# Mutating a minibinder against a nucleotidyltransferase domain

The target is a nucleotidyltransferase domain-containing protein from a Deltaproteobacteria bacterium, and the binder is a 63-residue minibinder.

Target sequence: MLRVHPLSRCASRHRSRRCLLGCPGPGGPACRGEDSSVGEDSAPSRAVARWLARRLPALLRRYGVEAAYLFGSWARGEADRLSDIDLIVVARSRRPFVDRFRDFPELLRAPAGIELLIYTPDEFARLRRTNRFVRHVLREAKRVV

Starting binder: QSKYVKLRPILRDGKIYIKLIFIIDGNVVKRKIFDLDKLSKKKKEKIAKLHNDGRDFEELINQ

A model of the two together, with the target as the first chain:
């Protein structure tokens, strides 16, 4: 449930490769399986990666959102097998903040836990100037749509 | 001291729940889960303000 601080540049891809601690480079002895395959504890989920690359942009376009930003460990290239998806969606809505989830059911069926923040365009314009968290994560964020 | 609230919507059995995960200095200190259909307007406004302003963190964590 904990995520890497969004304020850091990603340098932890090597953390996902447990071989760094006790194994020689490629082709070394004794680290069989760890060097020749993605380590189960260190590798991000391929199902989540595929969903982020393929399904998510298609869903967001069908919903007609104005913008969406992936942030957190996935955006920094630091995701591991258990990493949440961290997503800001910018979309028009007349609903109160937490009720906006009702309009995005396929996002709630993501293949991992999802932190989901849904802002209207006016709110987002204000928050990106004034809100410390939003300003900070946007420095590392990857635009999805 | 860094204080952060993660907002996680959860779809379960056709119902939406809102999970708040309270994090201080990188550690989860509390989790709260609410049925979205049973949240009062006042509580919804507090959750919204928490994510916009950071006010009420201590009040919301203790409620």

The target's site combines a strand, spanning I114 to Y119, with helices that present hydrophobic F97, V98, F101 and L108. Charged D84, D99, R102, R109 and E115 lie around these greasy side chains. The binder meets the site mainly with its first two strands, a loop and its first helix.

Every structure and outcome here is computed, and none comes from a measurement. Each step mutates the baseline, meaning the best design so far, and is compared with it.

## Step 1: Y4D/K44H

In the binder's first strand, Y4 hydrogen-bonds to target E115 and rests against F133. In its first helix, K44 touches target V98 and forms a salt bridge with D99, close to the like-charged R102.

The pair is predicted to diminish binding. D4 makes no lasting contact, H44 keeps only a hydrogen bond to D99, and the binder shifts, breaking the salt bridge from its K6 to target D84. Acidic E115 may repel the aspartate, but either mutation could be responsible.

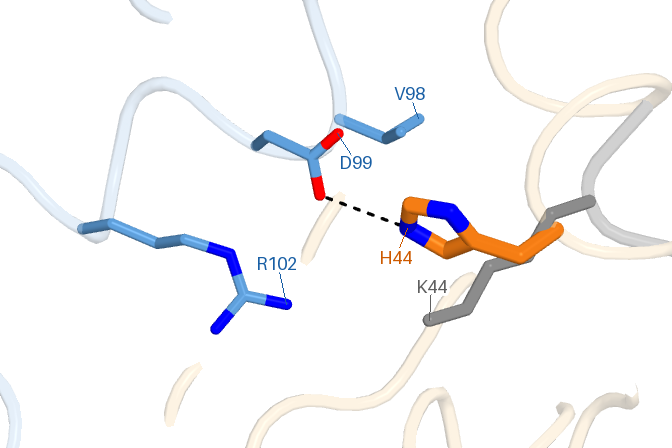
K44H beside target V98, D99 and R102, with the old binder overlaid on the new pose, the old side chain gray, the new one orange and target residues blue. Dashes in these pictures mark polar contacts in a single prediction; a bond that most other predictions lack is treated as absent in the text.

## Step 2: L11M/I16W

Binder L11, in the first strand, lies against target L108 and R109. I16, in the second, contacts R102 and L108.

The modelled interaction gets much weaker. M11 only grazes L108, while W16 spreads across F101, R102, P105 and L108. Binder L7 loses its contact with F101 and its backbone hydrogen bond to target L116, so the bulky tryptophan may gain surface at the expense of strand pairing.

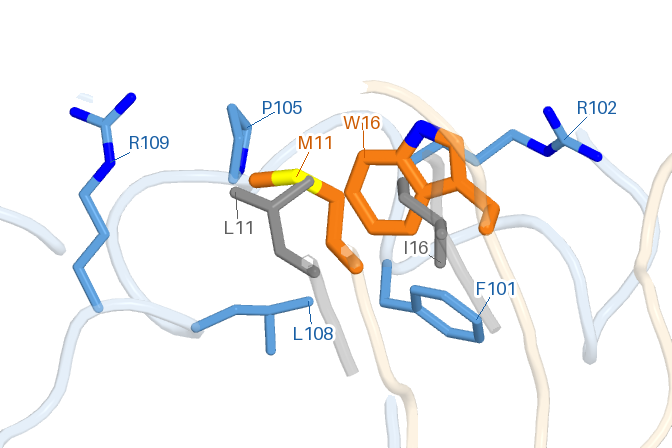
L11M/I16W with target F101, R102, P105, L108 and R109.

## Step 3: P9Y/K44R

The binder's first-strand P9 nestles against target F101, L108 and L116, while K44 pairs with D99.

This variant is predicted to bind far worse, and it docks differently. R44 preserves the salt bridge. Y9 hydrogen-bonds to the backbone of F97 and R100 and reaches hydrophobic residues including V98 and I118, but leaves L108. The large ring probably cannot fit where proline sits, though the arginine may also contribute.

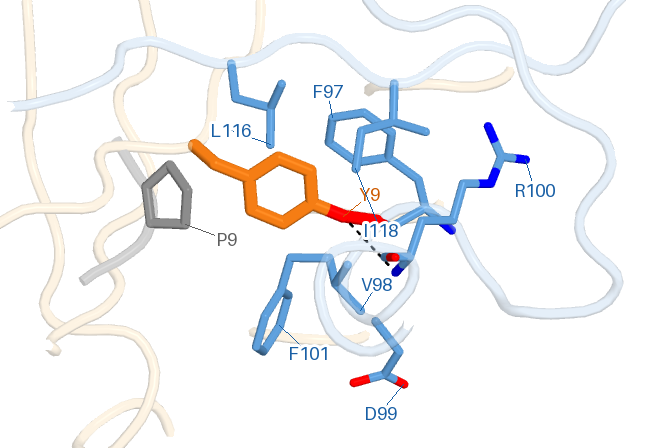
P9Y among target F97, V98, R100, F101, L116 and I118.

## Step 4: D37Y/K44S

Binder D37, in a loop, forms a salt bridge with target R102, and K44 forms one with D99.

The double mutant underperforms badly in silico. Y37 offers R102 only a hydrogen bond, S44 has no stable partner, and the pose shifts. Giving up both charge pairs is a likely cause, although their separate costs are unknown.

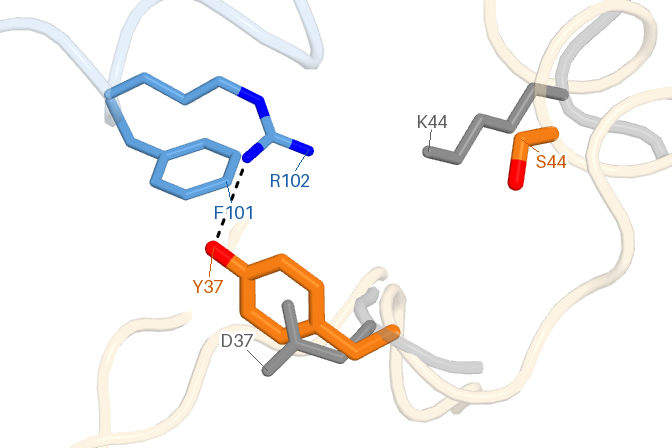
D37Y/K44S near target F101 and R102, with the old binder overlaid on the new pose.

## Step 5: P9N

This time binder P9, which contacts target F101, L108 and L116, changes alone.

Predicted binding falls sharply. N9 touches F101 and makes a backbone hydrogen bond with L116, but the binder slides and its K6 leaves D84 and E115. Like tyrosine, asparagine loses L108, suggesting that this hydrophobic patch suits proline's compact, rigid, nonpolar ring.

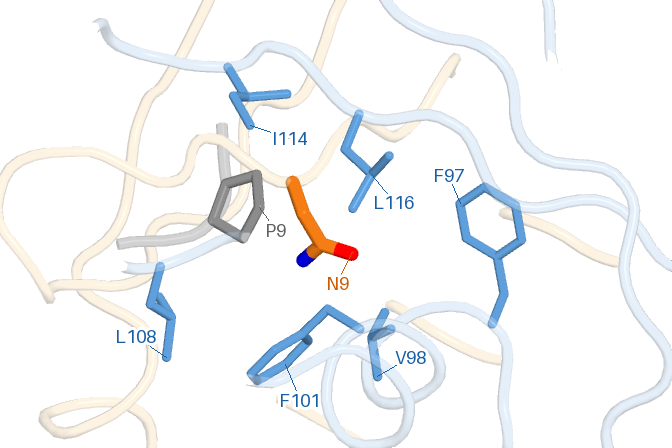
P9N with target F101, L108, L116 and their neighbors.

## Step 6: K6Q

K6, in the binder's first strand, forms a salt bridge with target D84 and lies along E115.

The mutation is predicted to diminish binding greatly. Q6 merely brushes F133, and the binder adopts another pose. Glutamine is long and polar but neutral, so the positive charge probably helps position the strand beside these acidic residues.

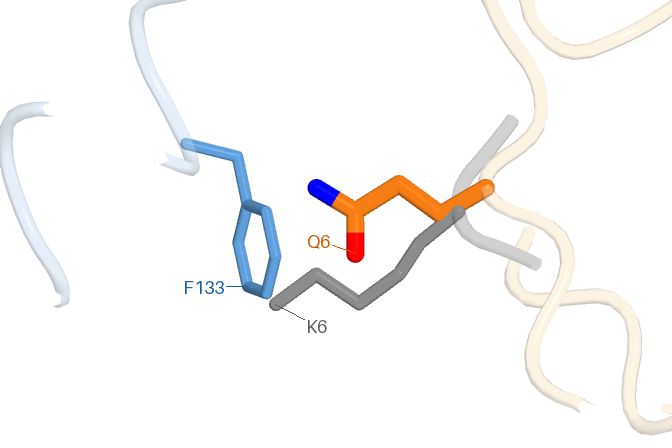
K6Q near target F133, with the old binder overlaid on the new pose.

## Step 7: K6A/L36A

Binder K6 engages target D84 and E115, while the loop residue L36 covers V98 and R102.

The modelled interaction is again much weaker. Neither alanine holds a contact, and the binder docks differently. Losing the lysine could be enough, given step 6, so this says little about L36.

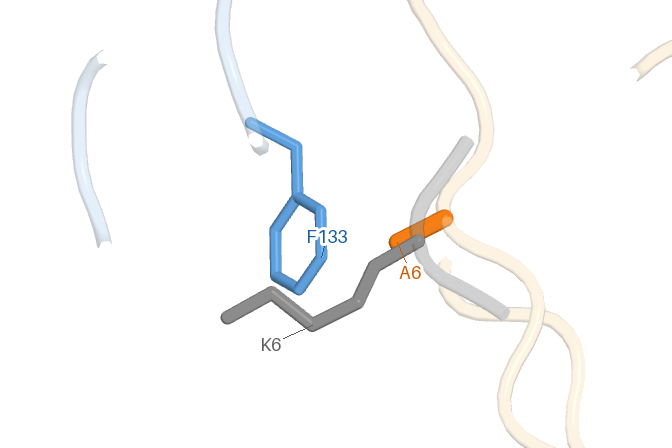
K6A near target F133, with the old binder overlaid on the new pose.

## Step 8: L36V

Here the only change is to binder L36, which rests on target V98 and R102.

The variant is predicted to bind worse. V36 makes only glancing contact with V98, D99 and R102. Valine is still hydrophobic but one carbon shorter, which suggests that the loop needs leucine's reach.

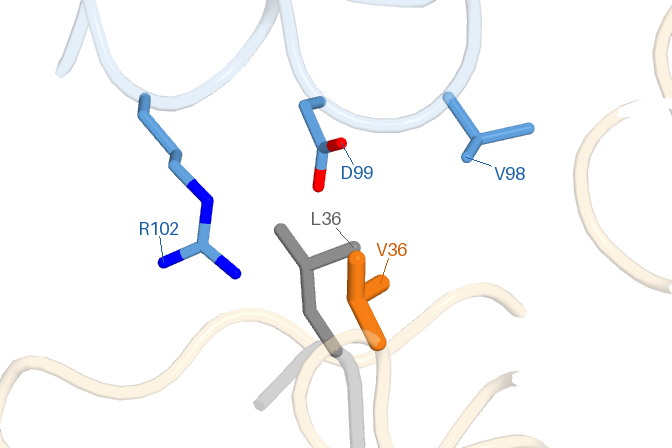
L36V facing target V98, D99 and R102.

## Step 9: I21V

I21, in the binder's second strand, has no persistent contact with the target.

Predicted binding is essentially unchanged. V21 makes no such contact either, and both residues are β-branched and suit a strand. The baseline keeps I21.

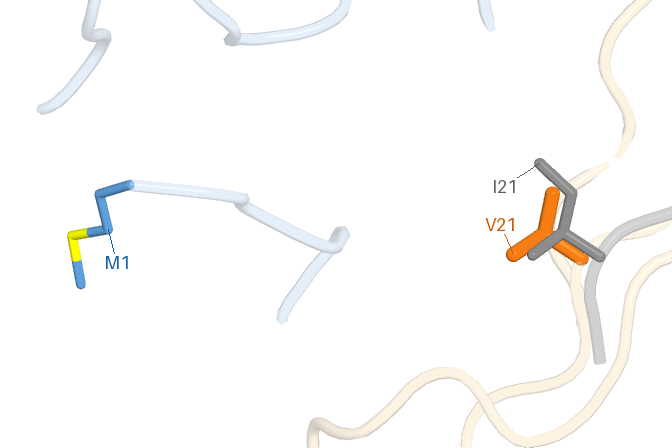
I21V with target M1.

## Step 10: Y4R/N52I

Binder Y4 contacts target E115 and F133. N52, in the first helix, makes a backbone hydrogen bond with target N131.

Together the mutations are predicted to boost binding, and both enter the baseline. R4 forms a salt bridge with E115 while still leaning on F133, and I52 gives up N131 to pack against L127. A charge preference at position 4 would also fit the aspartate result in step 1, but the new hydrophobic contact could matter just as much.

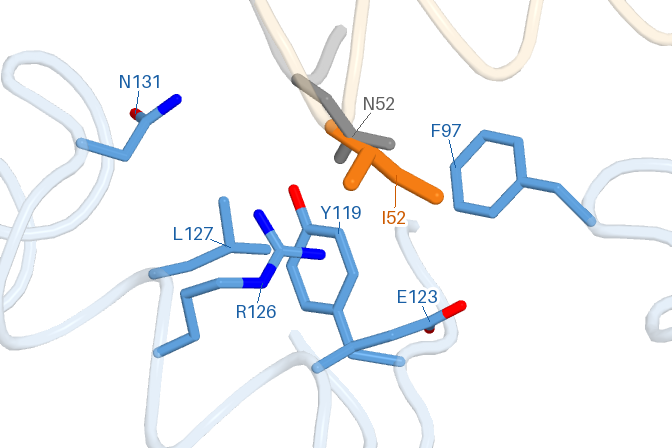
N52I with target F97, Y119, E123, R126, L127 and N131.

## Step 11: L11D/I47W

Binder L11 touches target L108 and R109, and I47, in the first helix, sits against V98.

This design underperforms the new baseline in silico. D11 stays on L108 and gains a salt bridge with R109, but W47 hardly reaches V98. The exposed charge pair may not repay the poorer hydrophobic packing, though neither mutation is tested alone.

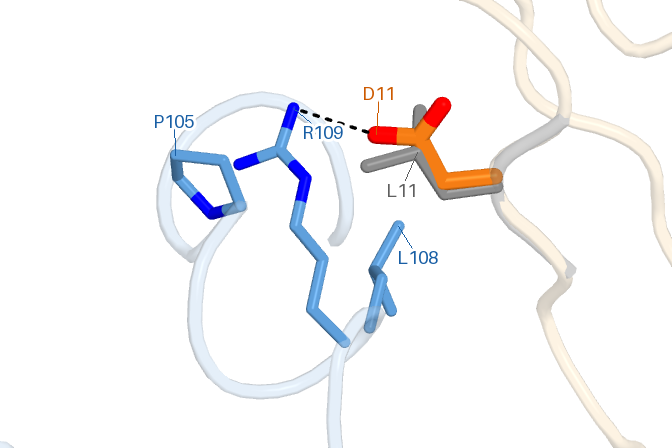
L11D beside target P105, L108 and R109.

## Step 12: L7R/L36S

The binder's first-strand L7 contacts target F101 and pairs its backbone with L116. L36 lies on V98 and R102.

The variant is predicted to bind far worse. No reliable pose emerges, so its contacts cannot be read. Plausibly, arginine brings a charge into a hydrophobic patch while serine removes the reach that seemed useful in step 8.

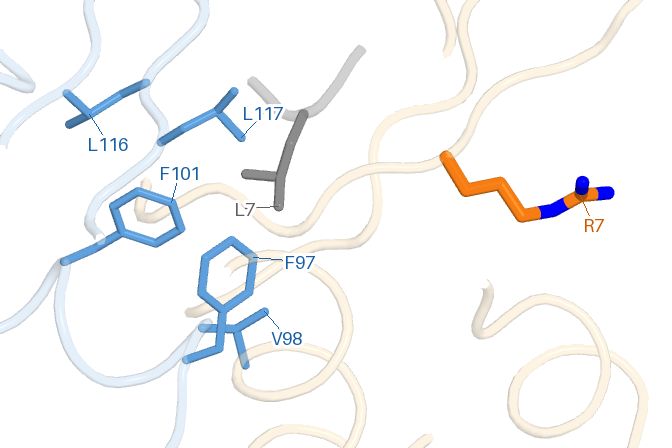
L7R overlaid on the baseline's pose, with target F97, V98, F101, L116 and L117.

## Step 13: K6Y

In the current baseline, binder K6 lies against target E115 without a steady salt bridge to D84.

The modelled interaction weakens greatly. Y6 packs on F133 in a different pose. An aromatic contact apparently cannot substitute for a positive charge near this acidic surface.

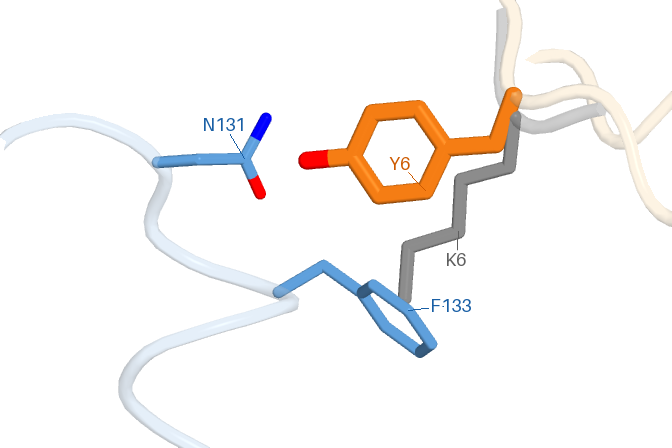
K6Y near target N131 and F133, with the old binder overlaid on the new pose.

## Step 14: D56G

D56 sits in a binder loop and has no regular partner on the target.

The mutant outperforms the baseline in silico and replaces it. G56 makes no steady contact either, but binder L7 now packs on target L117, H51 gains a backbone hydrogen bond with Y119, and I52 moves from L127 to Y119. Glycine's flexibility may let the nearby helix settle, although the contacts reveal no direct cause.

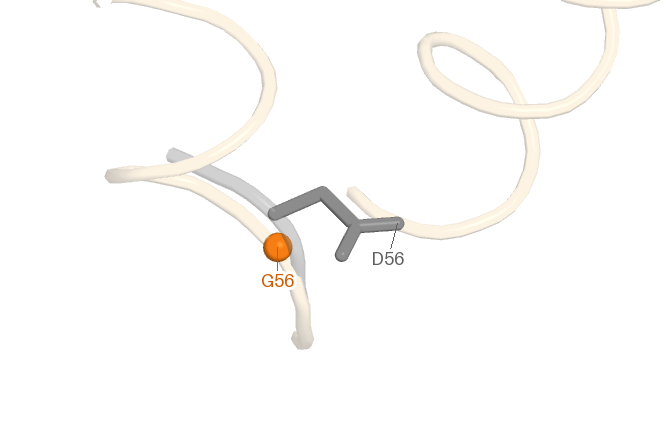
D56G, with no target residue close enough to be drawn.

## Step 15: V29I

V29, in the binder's third strand, does not engage the target.

The design performs about the same in silico. I29 also stays out of contact, so the extra carbon presumably has little to act on. V29 remains in the baseline.

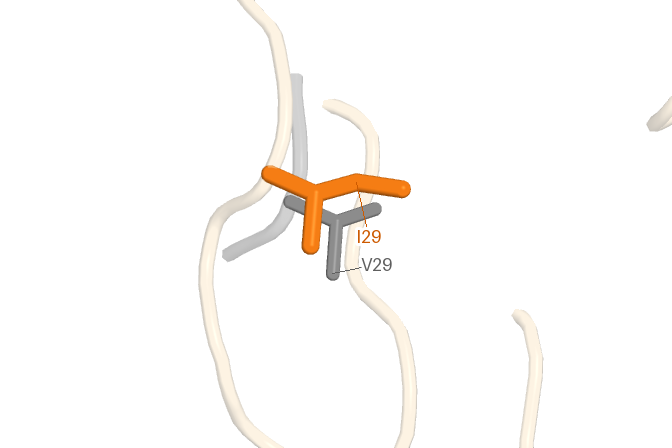
V29I, with no target residue near enough to show.

## Step 16: K6Y

With G56 in place, binder K6 again pairs with target D84 and lies along E115.

Tyrosine is once more predicted to diminish binding severely. Y6 holds no lasting contact, and the binder docks differently. Every replacement tried here is uncharged and changes the pose, supporting a positioning role for the lysine's charge.

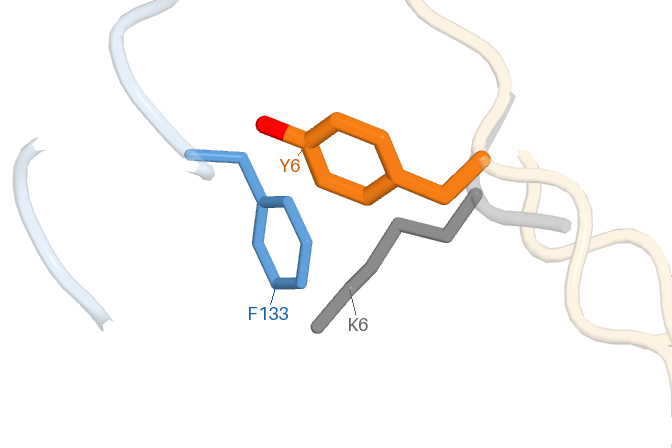
K6Y near target F133, with the old binder overlaid on the new pose.

## The resulting design

The best design carries Y4R/N52I/D56G and is predicted to bind far better than the start, with a confidently modelled interface. Binder I52 now packs against target F97, Y119 and E123 and makes a backbone hydrogen bond with R126, which also forms a salt bridge with binder D53.

Final binder: QSKRVKLRPILRDGKIYIKLIFIIDGNVVKRKIFDLDKLSKKKKEKIAKLHIDGRGFEELINQ

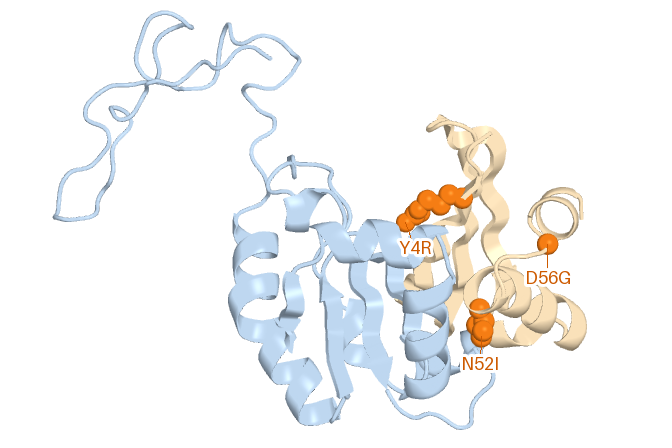
The whole final complex, with the target pale blue, the binder pale orange and side chains that differ from the start as orange spheres.

## What this target wants

The predictions favor a binder strand that pairs with target L116 and places L7 and a compact P9 against the hydrophobic surface around F101. Positive side chains face acidic D84 and E115: K6 has the strongest evidence, with R4 and R8 alongside it.

Around the target's V98 and L108, the models favor medium-sized aliphatic residues at binder positions 11, 16, 36 and 47, flanked by the charge pairs from binder D37 to target R102 and binder K44 to target D99. They also favor isoleucine at 52 together with R4, and glycine at 56. Of these preferences, only those at 6, 9, 36 and 56 rest on single mutations.

The predictions argue against neutralizing K6, replacing P9 or shortening L36 and, less directly, against adding bulky aromatics or charges to the hydrophobic patch. Conservative swaps at 21 and 29, outside the interface, make little predicted difference.